Nanobody variants against a DUF4440 domain-containing protein

A phenylalanine on a helix is the landmark of this site on the target, a DUF4440 domain-containing protein. The site also includes loops and strands bearing nonpolar and acidic side chains.

Target sequence: MARSDIDALNQTFEQGLEKGDADMVASVYAPDARLFPPGSDVVEGSAIRDFWQGAIDSGMGGGLETESLEEHGDIAVEQGRYVLRAAGDVVERGKYVVVHRQQPDGTWRFGLDIWNSSDPSASPA

Starting nanobody: QLQLVESGGGLVQAGGSMRLSCAASRNTIKDVVGWHRQAPGKQRELVAKIVRDVTQYADSVKGRFTISRDNTKNTVYLQMNSLKVEDTAVYYCAATNFENWAEYWGQGTQVTVSS

This is the structural model for those sequences.
């Protein structure tokens, strides 16, 4: 069952942001992972760590909550909701889809990671 | 591209007040805006920031400084009251957004508090 491994990955992600540890956050991603942030081009390779270091440098924490998980062989599709926090206060709520990939050692990692805000837009055109 | 221009600095007596302004050249200051300062010989430090609707202040300025913004003017303000000599510094406006966390900095405005 991939669920317990995916719960642990999400906890590691959350702890990495909380502790300000970009290496811990990046460790949940597969080597060939890609991020699809809103308003930004695709992020991959070492830029994934740098992306989350930027969030950490801005004082962000966060929380993830899985809503559904569909396991299909060595792929698992997770849909969930997230919050971003500044100094403990929620400053953004959103939703995500992560395609997890099972690694050769049997563990799971984030493969494709797309998300966007569910809040009314504060981003003027 | 985003440019930030500070204004409103100058010389003020201790106990006085001053308001700094930071104007953005584009309508892209959305998620994180703030003020930092750097006194001679010291590292730059956070003074105040707004993350969406949540404000944060350095302990040294709590109760004396207020950060605010006017989205219709793409402008961020720092109201500084009860100024002290140790508030003397170059004040920098800074912004970043959740999309890519790129940092944008203004050129700075000098605030000098005389005893």
């Amino acid at each position: 069952m991939a669920r317990s491994d995916i719960d642990a990955l999400n906890q590691t992600f959350e702890q990495g942001l909380e502790k300000g540890d970009a290496d811990m956050v990046a460790s949940v991603y597969a080597p060939d992972a890609r991020l699809f942030p809103p308003g930004s081009d695709v992020v991959e390779g070492s830029a994934i760590r740098d992306f989350w270091q930027g969030a950490i440098d801005s004082g962000m924490g966060g929380g993830l909550e899985t809503e559904s998980l569909e396991e299909h062989g060595d792929i698992a599709v997770e849909q969930g909701r997230y919050v971003l926090r500044a100094a403990g206060d929620v400053v953004e709520r959103g939703k995500y889809v992560v395609v997890h990939r099972q690694q050769p050692d049997g563990t799971w990692r984030f493969g494709l990671d797309i998300w966007n805000s569910s809040d009314p837009s504060a981003s003027p055109a | 591209q985003l440019q930030l221009v500070e204004s409103g600095g100058g010389l003020v007596q201790a106990g006085g007040s001053m308001r700094l302004s930071c104007a953005a050249s584009r309508n892209t200051i959305k998620d994180v805006v703030g003020w930092h300062r750097q006194a001679p010989g010291k590292q730059r430090e956070l003074v105040a920031k707004i993350v969406r609707d949540v404000t944060q202040y350095a302990d040294s300025v709590k109760g004396r400084f207020t950060i605010s913004r006017d989205n219709t003017k793409n402008t961020v303000y720092l109201q500084m009251n009860s100024l002290k000599v140790e508030d003397t510094a170059v004040y920098y406006c800074a912004a970043t957004n959740f999309e890519n966390w790129a940092e944008y900095w203004g050129q700075g405005t000098q605030v000098t508090v005389s005893s």

All structures and effects on binding described here are computed predictions, not laboratory measurements. Numbering runs sequentially along each chain, without an antibody scheme. Swaps are always in the nanobody, and each design is built from and compared with the template, the best design so far.

What does R52→Q do in CDR2, where arginine touches target V91, hydrogen-bonds to its backbone and forms a salt bridge with target E92? Predicted binding is essentially unchanged, and the template stays. Glutamine keeps only the contact with V91, but nanobody K30 now pairs with E92, which may compensate.

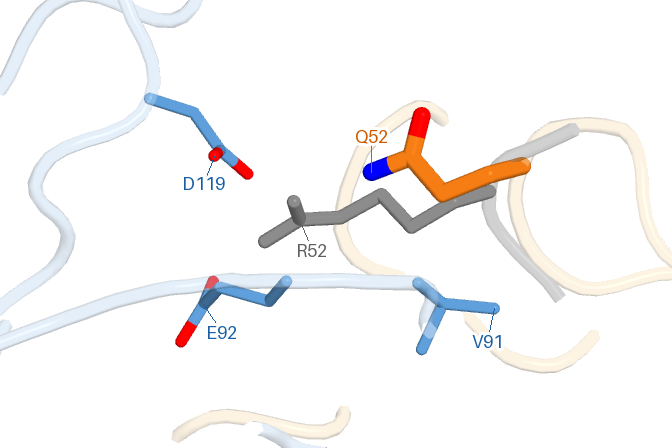
R52→Q near target V91, E92 and D119, with the old side chain gray, the new one orange and target residues blue. The close-ups each come from a single predicted structure, whose polar contacts are dashed; the text counts only contacts that most of the models share.

How does a design fare with V54→L (valine touches target D89 and V91), F98→T (phenylalanine lies against M60, L84 and E92) and N100→D (asparagine grazes S40 and F51)? Predicted binding is far weaker. The nanobody cannot be placed reliably, and no single swap can be blamed.

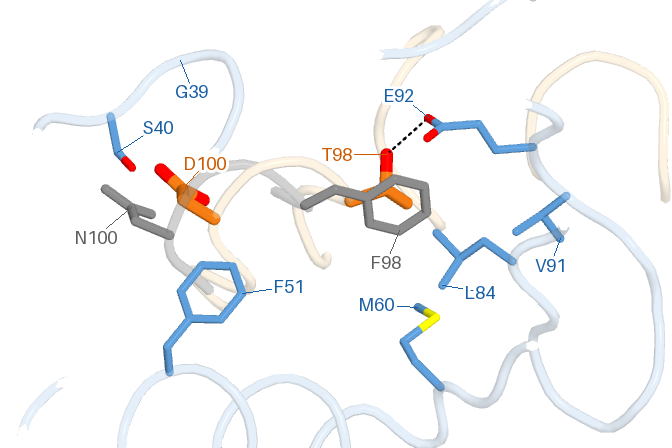
F98→T and N100→D near target S40, F51, M60, L84 and E92.

What about R52→L, replacing the arginine that bonds to target V91 and E92? This is expected to reduce affinity greatly, and the binding geometry becomes uncertain. Since glutamine is tolerated, the likely problem is lost polarity more than lost charge.

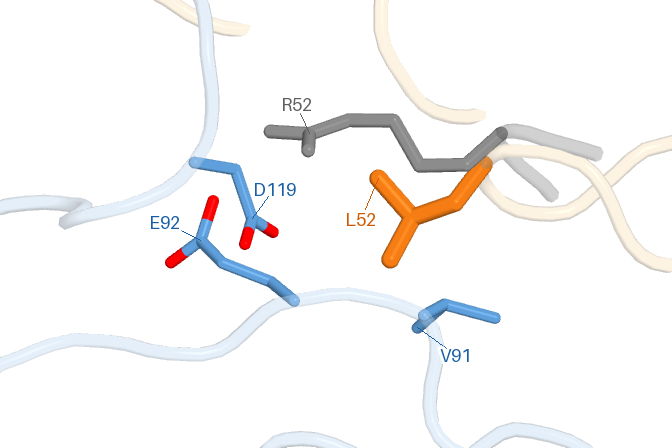
R52→L overlaid on the template's pose, near target V91, E92 and D119.

What follows from V54→Y, where the CDR2 valine rests against target D89 and V91? Predicted binding is sharply reduced. No dependable arrangement emerges, perhaps because tyrosine is too bulky for this spot.

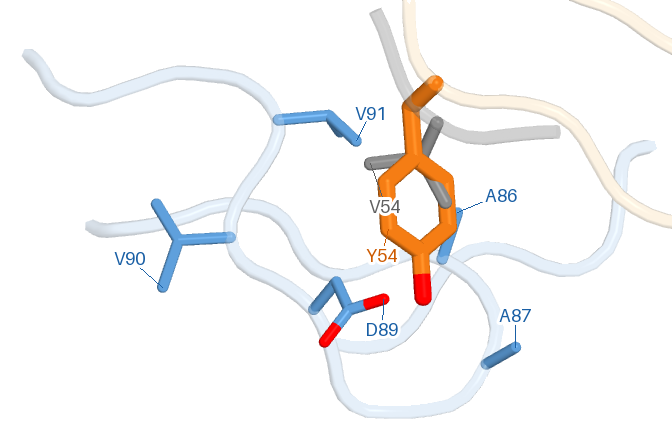
V54→Y overlaid on the template's pose, near target A86, D89 and V91.

What does W101→R do in CDR3, where tryptophan covers target F51, G54, A55, S58 and M60? Predicted binding is much weaker, with no clear docking position. This largely nonpolar patch probably suits a ring better than a flexible, charged chain.

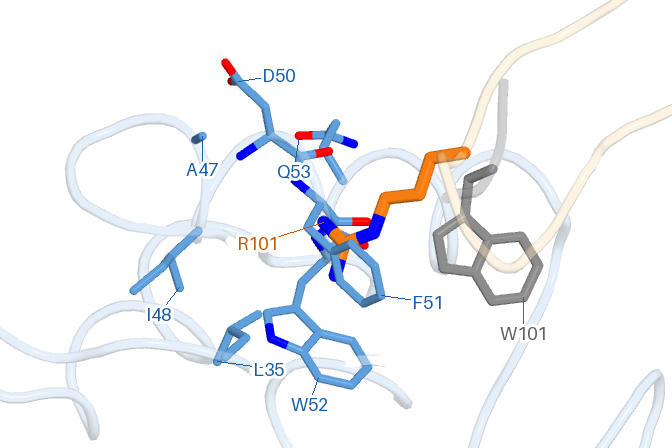
W101→R overlaid on the template's pose, near target D50, F51 and W52.

What about A102→I, at a CDR3 position with no lasting target contact? Predicted binding is improved, and this design becomes the template. Isoleucine makes no steady contact either, so the contacts do not explain the gain.

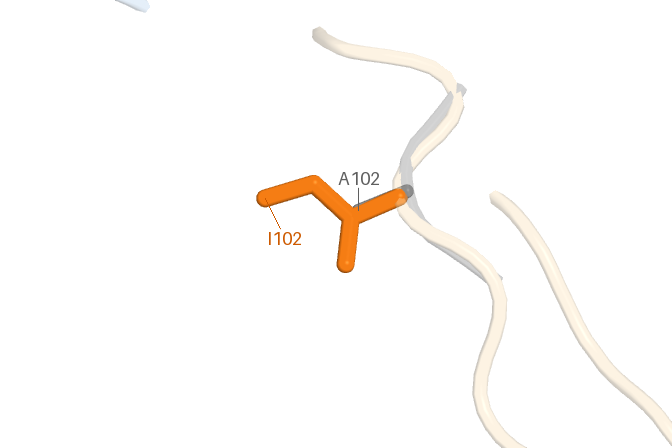
A102→I, with no target residue close enough to be drawn.

How does F98→I fare, where the ring now touches target L84 and E92? It is expected to reduce affinity greatly, leaving the complex poorly defined. Isoleucine is shorter and branches near the backbone, so it may lack the necessary reach.

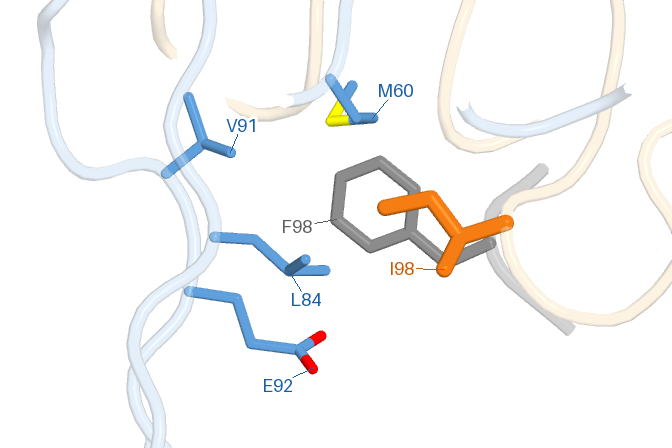
F98→I near target M60, L84, V91 and E92.

What comes of combining K49→R (lysine hydrogen-bonds to the backbone of target S58), F98→R (phenylalanine touches L84 and E92) and W101→F (tryptophan covers the F51 patch)? Predicted binding is stronger, and all three swaps enter the template. R49 bonds to the backbone of target D57, R98 forms a salt bridge with target E92, and F101 keeps the tryptophan's contacts except S58, which nanobody V32 and T96 now touch. Nanobody V51 loses target M60 and A86, and nanobody E99 nears the like-charged E92. The new charge pair plausibly helps, but the credit belongs to the set.

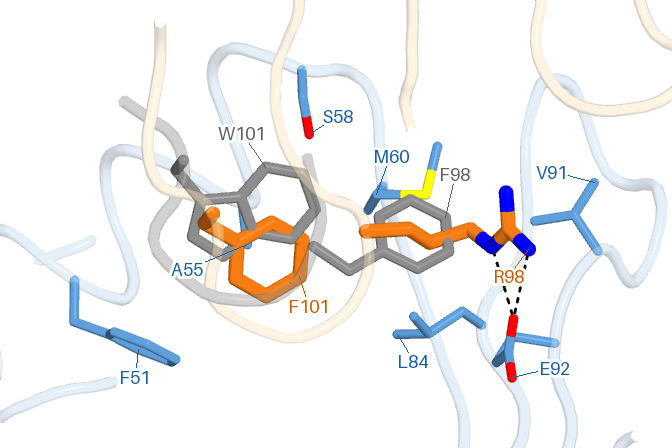
W101→F and F98→R near target F51, A55, M60 and E92.

What happens with R52→F (arginine bonds to target V91, E92 and now D119) and T96→H (threonine touches S58)? Predicted binding is far weaker, and the nanobody's placement is unresolved. Lost polar bonds at 52 or crowding at 96 could be responsible.

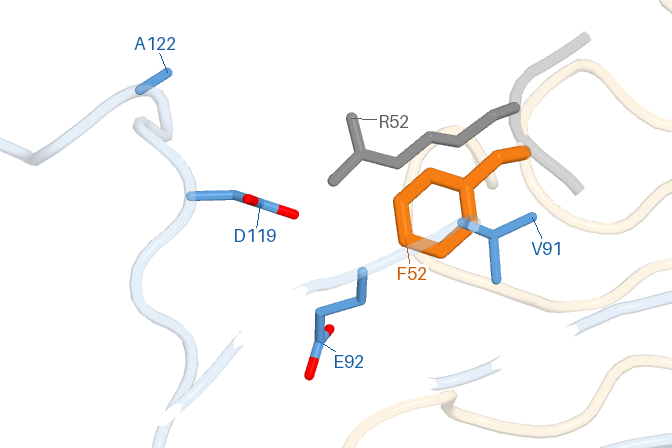
R52→F near target V91, E92, D119 and A122.

What about R49→K (arginine bonds to target D57), V54→A (valine touches A86, D89 and V91) and R98→S (arginine pairs with E92)? Together they are expected to reduce affinity sharply, and no trustworthy interface appears. Each swap shortens a side chain, so several contacts may be lost at once.

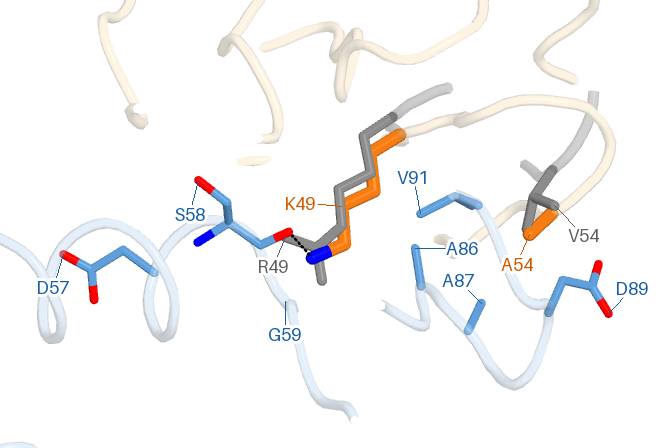
V54→A and R49→K near target D57, S58, A86, D89 and V91.

How does the template respond to V51→W (valine touches target V91), Q56→V (glutamine touches A87) and F101→E (phenylalanine covers target F51, G54, A55 and M60)? Predicted binding is greatly reduced, with no settled geometry. Burying a charge against the nonpolar patch is probably costly, though the other swaps may contribute.

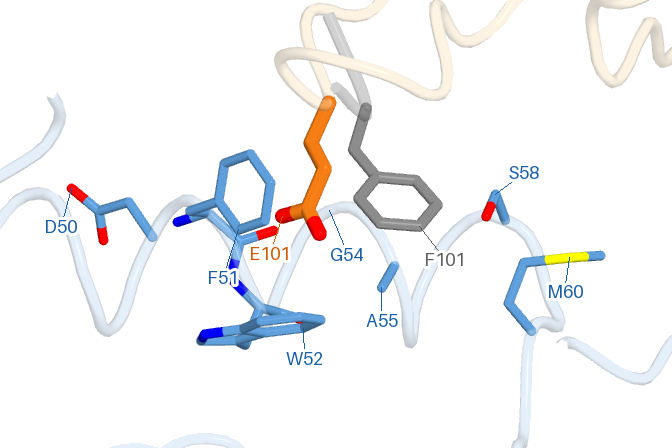
F101→E overlaid on the template's pose, near target F51, G54, A55 and M60.

What does N100→L do, now that asparagine hydrogen-bonds to the backbone of target P38 and G39 and touches S40? Predicted binding is much weaker, and the nanobody has no reliable position. Leucine is similar in size, but its side chain cannot hydrogen-bond, which suggests those bonds matter.

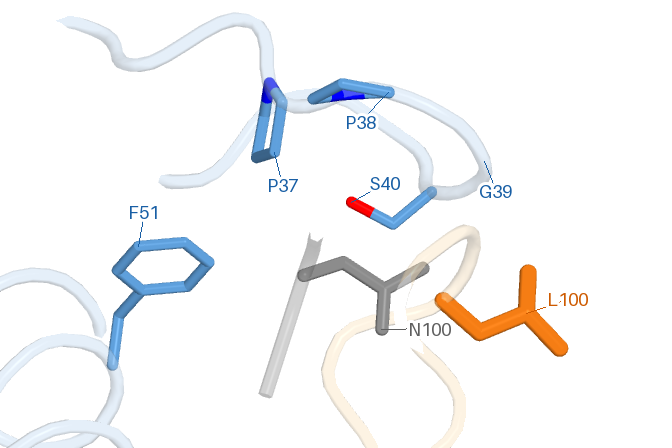
N100→L overlaid on the template's pose, near target P38, G39 and S40.

What results from R52→L (arginine engages target V91, E92 and D119), R98→N (arginine pairs with E92) and I102→V (isoleucine now brushes G39 and S40)? The combination is expected to reduce affinity greatly, and its contacts are uncertain. R52→L alone has a similar effect on the starting design, so it may be enough here.

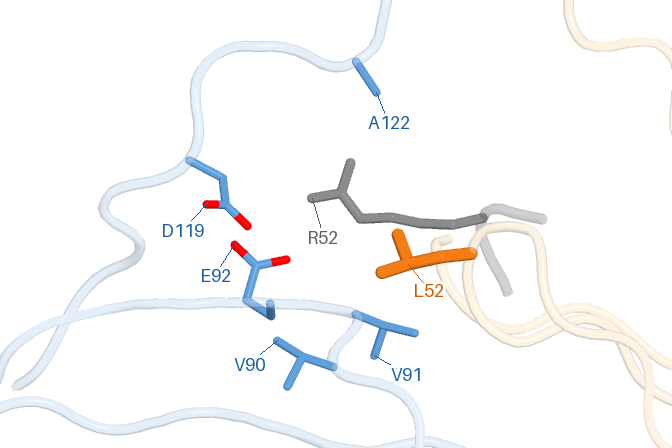
R52→L overlaid on the template's pose, near target V91, E92 and D119.

What about R98→L, replacing the arginine paired with target E92? Predicted binding is weaker. Leucine fits against target M60, V91 and E92, and nanobody V51 regains target M60 and A86. However, the salt bridge disappears, nanobody T96 leaves target S58, and nanobody E103 approaches the like-charged target D57. The added nonpolar contact apparently does not repay these costs.

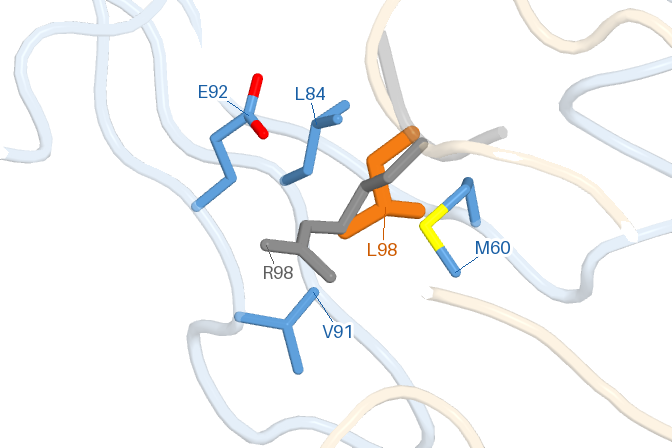
R98→L near target M60, L84, V91 and E92.

What happens with R52→H (arginine engages target V91, E92 and D119), R98→E (arginine pairs with E92) and F101→Y (phenylalanine covers the F51 patch)? Predicted binding is sharply reduced, without a credible docked structure. Repulsion between nanobody E98 and target E92 is one plausible cause among several.

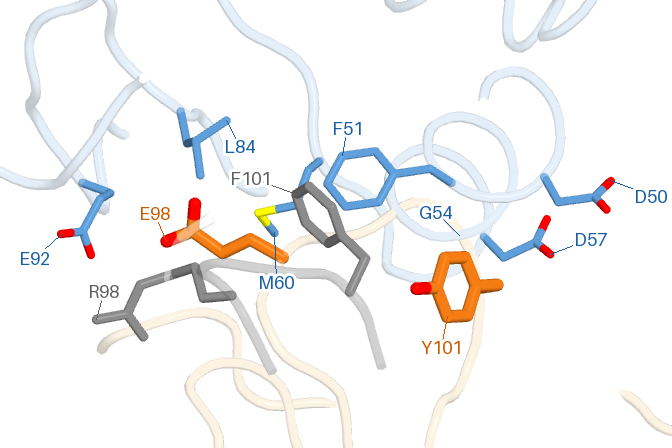
F101→Y and R98→E overlaid on the template's pose, near target F51, M60 and E92.

How does a design fare with R49→E (arginine bonds to target D57), N100→S (asparagine bonds to P38 and G39) and F101→M (phenylalanine covers the F51 patch)? Predicted binding is far weaker, and the interface is ill defined. An acid near D57, a shorter hydrogen-bonding side chain and a missing ring could each play a part.

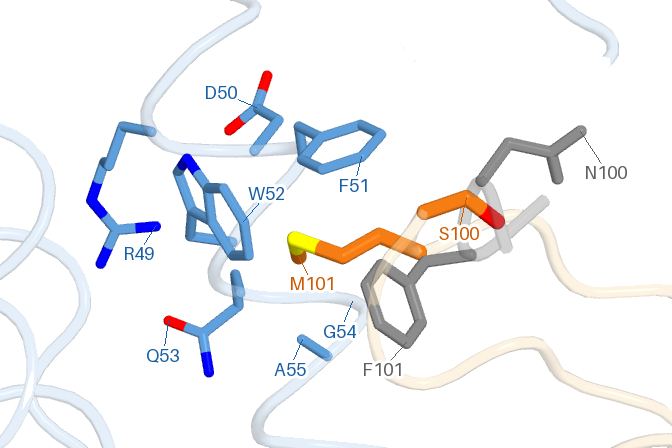
F101→M and N100→S overlaid on the template's pose, near target F51, W52, G54 and A55.

What comes of I29→H (isoleucine has no steady contact), R52→V (arginine engages target V91, E92 and D119) and V54→E (valine touches A86, D89 and V91)? These swaps are expected to reduce affinity greatly. H29 makes no lasting contact, V52 only skims target V91, and E54 sits against the like-charged target D89. Lost bonds and charge repulsion probably combine.

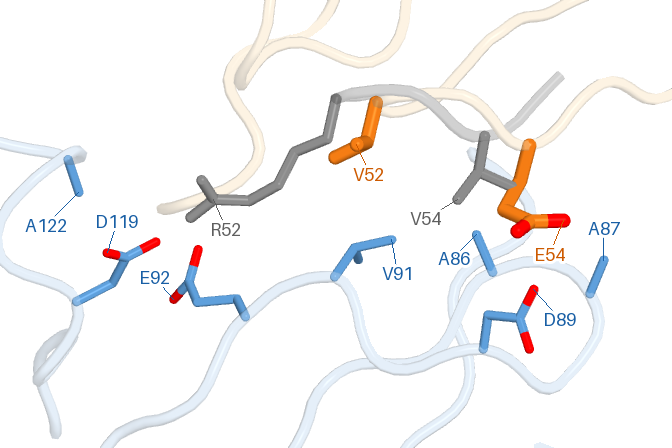
V54→E and R52→V near target D89, V91, E92 and D119.

What about R52→K (arginine engages target V91, E92 and D119) with I102→Q (isoleucine brushes G39 and S40)? Predicted binding is improved, and both swaps enter the template. Lysine keeps the V91 backbone bond and the D119 salt bridge, while nanobody K30 pairs with E92. Q102 still only brushes the target, and nanobody N100 and F101 lose touch with target S40 and M60, respectively. The charge pairs may be better distributed, but neither swap is tested alone.

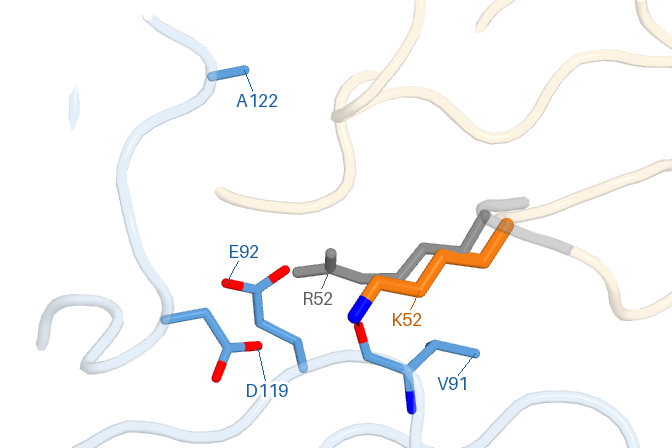
R52→K near target V91, E92, D119 and A122.

This last design is the best overall, with a confidently modelled interface and far stronger predicted binding than the start. It carries K49→R, R52→K, F98→R, W101→F and A102→Q.

Final sequence: QLQLVESGGGLVQAGGSMRLSCAASRNTIKDVVGWHRQAPGKQRELVARIVKDVTQYADSVKGRFTISRDNTKNTVYLQMNSLKVEDTAVYYCAATNRENFQEYWGQGTQVTVSS

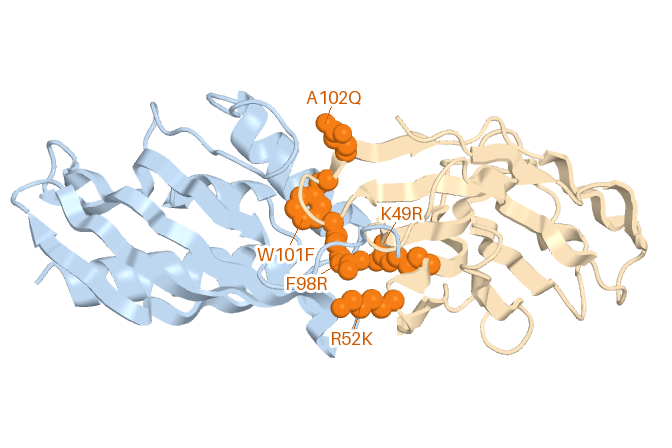
The final complex, with the target pale blue, the nanobody pale orange and side chains that differ from the start as orange spheres.

What does this target want from a binder? In CDR3, the predictions favor an aromatic ring at 101 against the target helix around F51, asparagine at 100 to bond to the backbone of target P38 and G39, and arginine at 98 to pair with target E92. In CDR2, they favor a long polar side chain at 52, such as lysine reaching target V91 and D119, and a compact valine at 54. Arginine at 49 adds a backbone bond to target D57, though its separate value is untested. The predictions disfavor leucine at 52 or 100, leucine or isoleucine at 98, a bulky ring at 54 and arginine at 101. Acids at 49, 54, 98, 100 and 101 also look unfavorable, although they appear only alongside other swaps.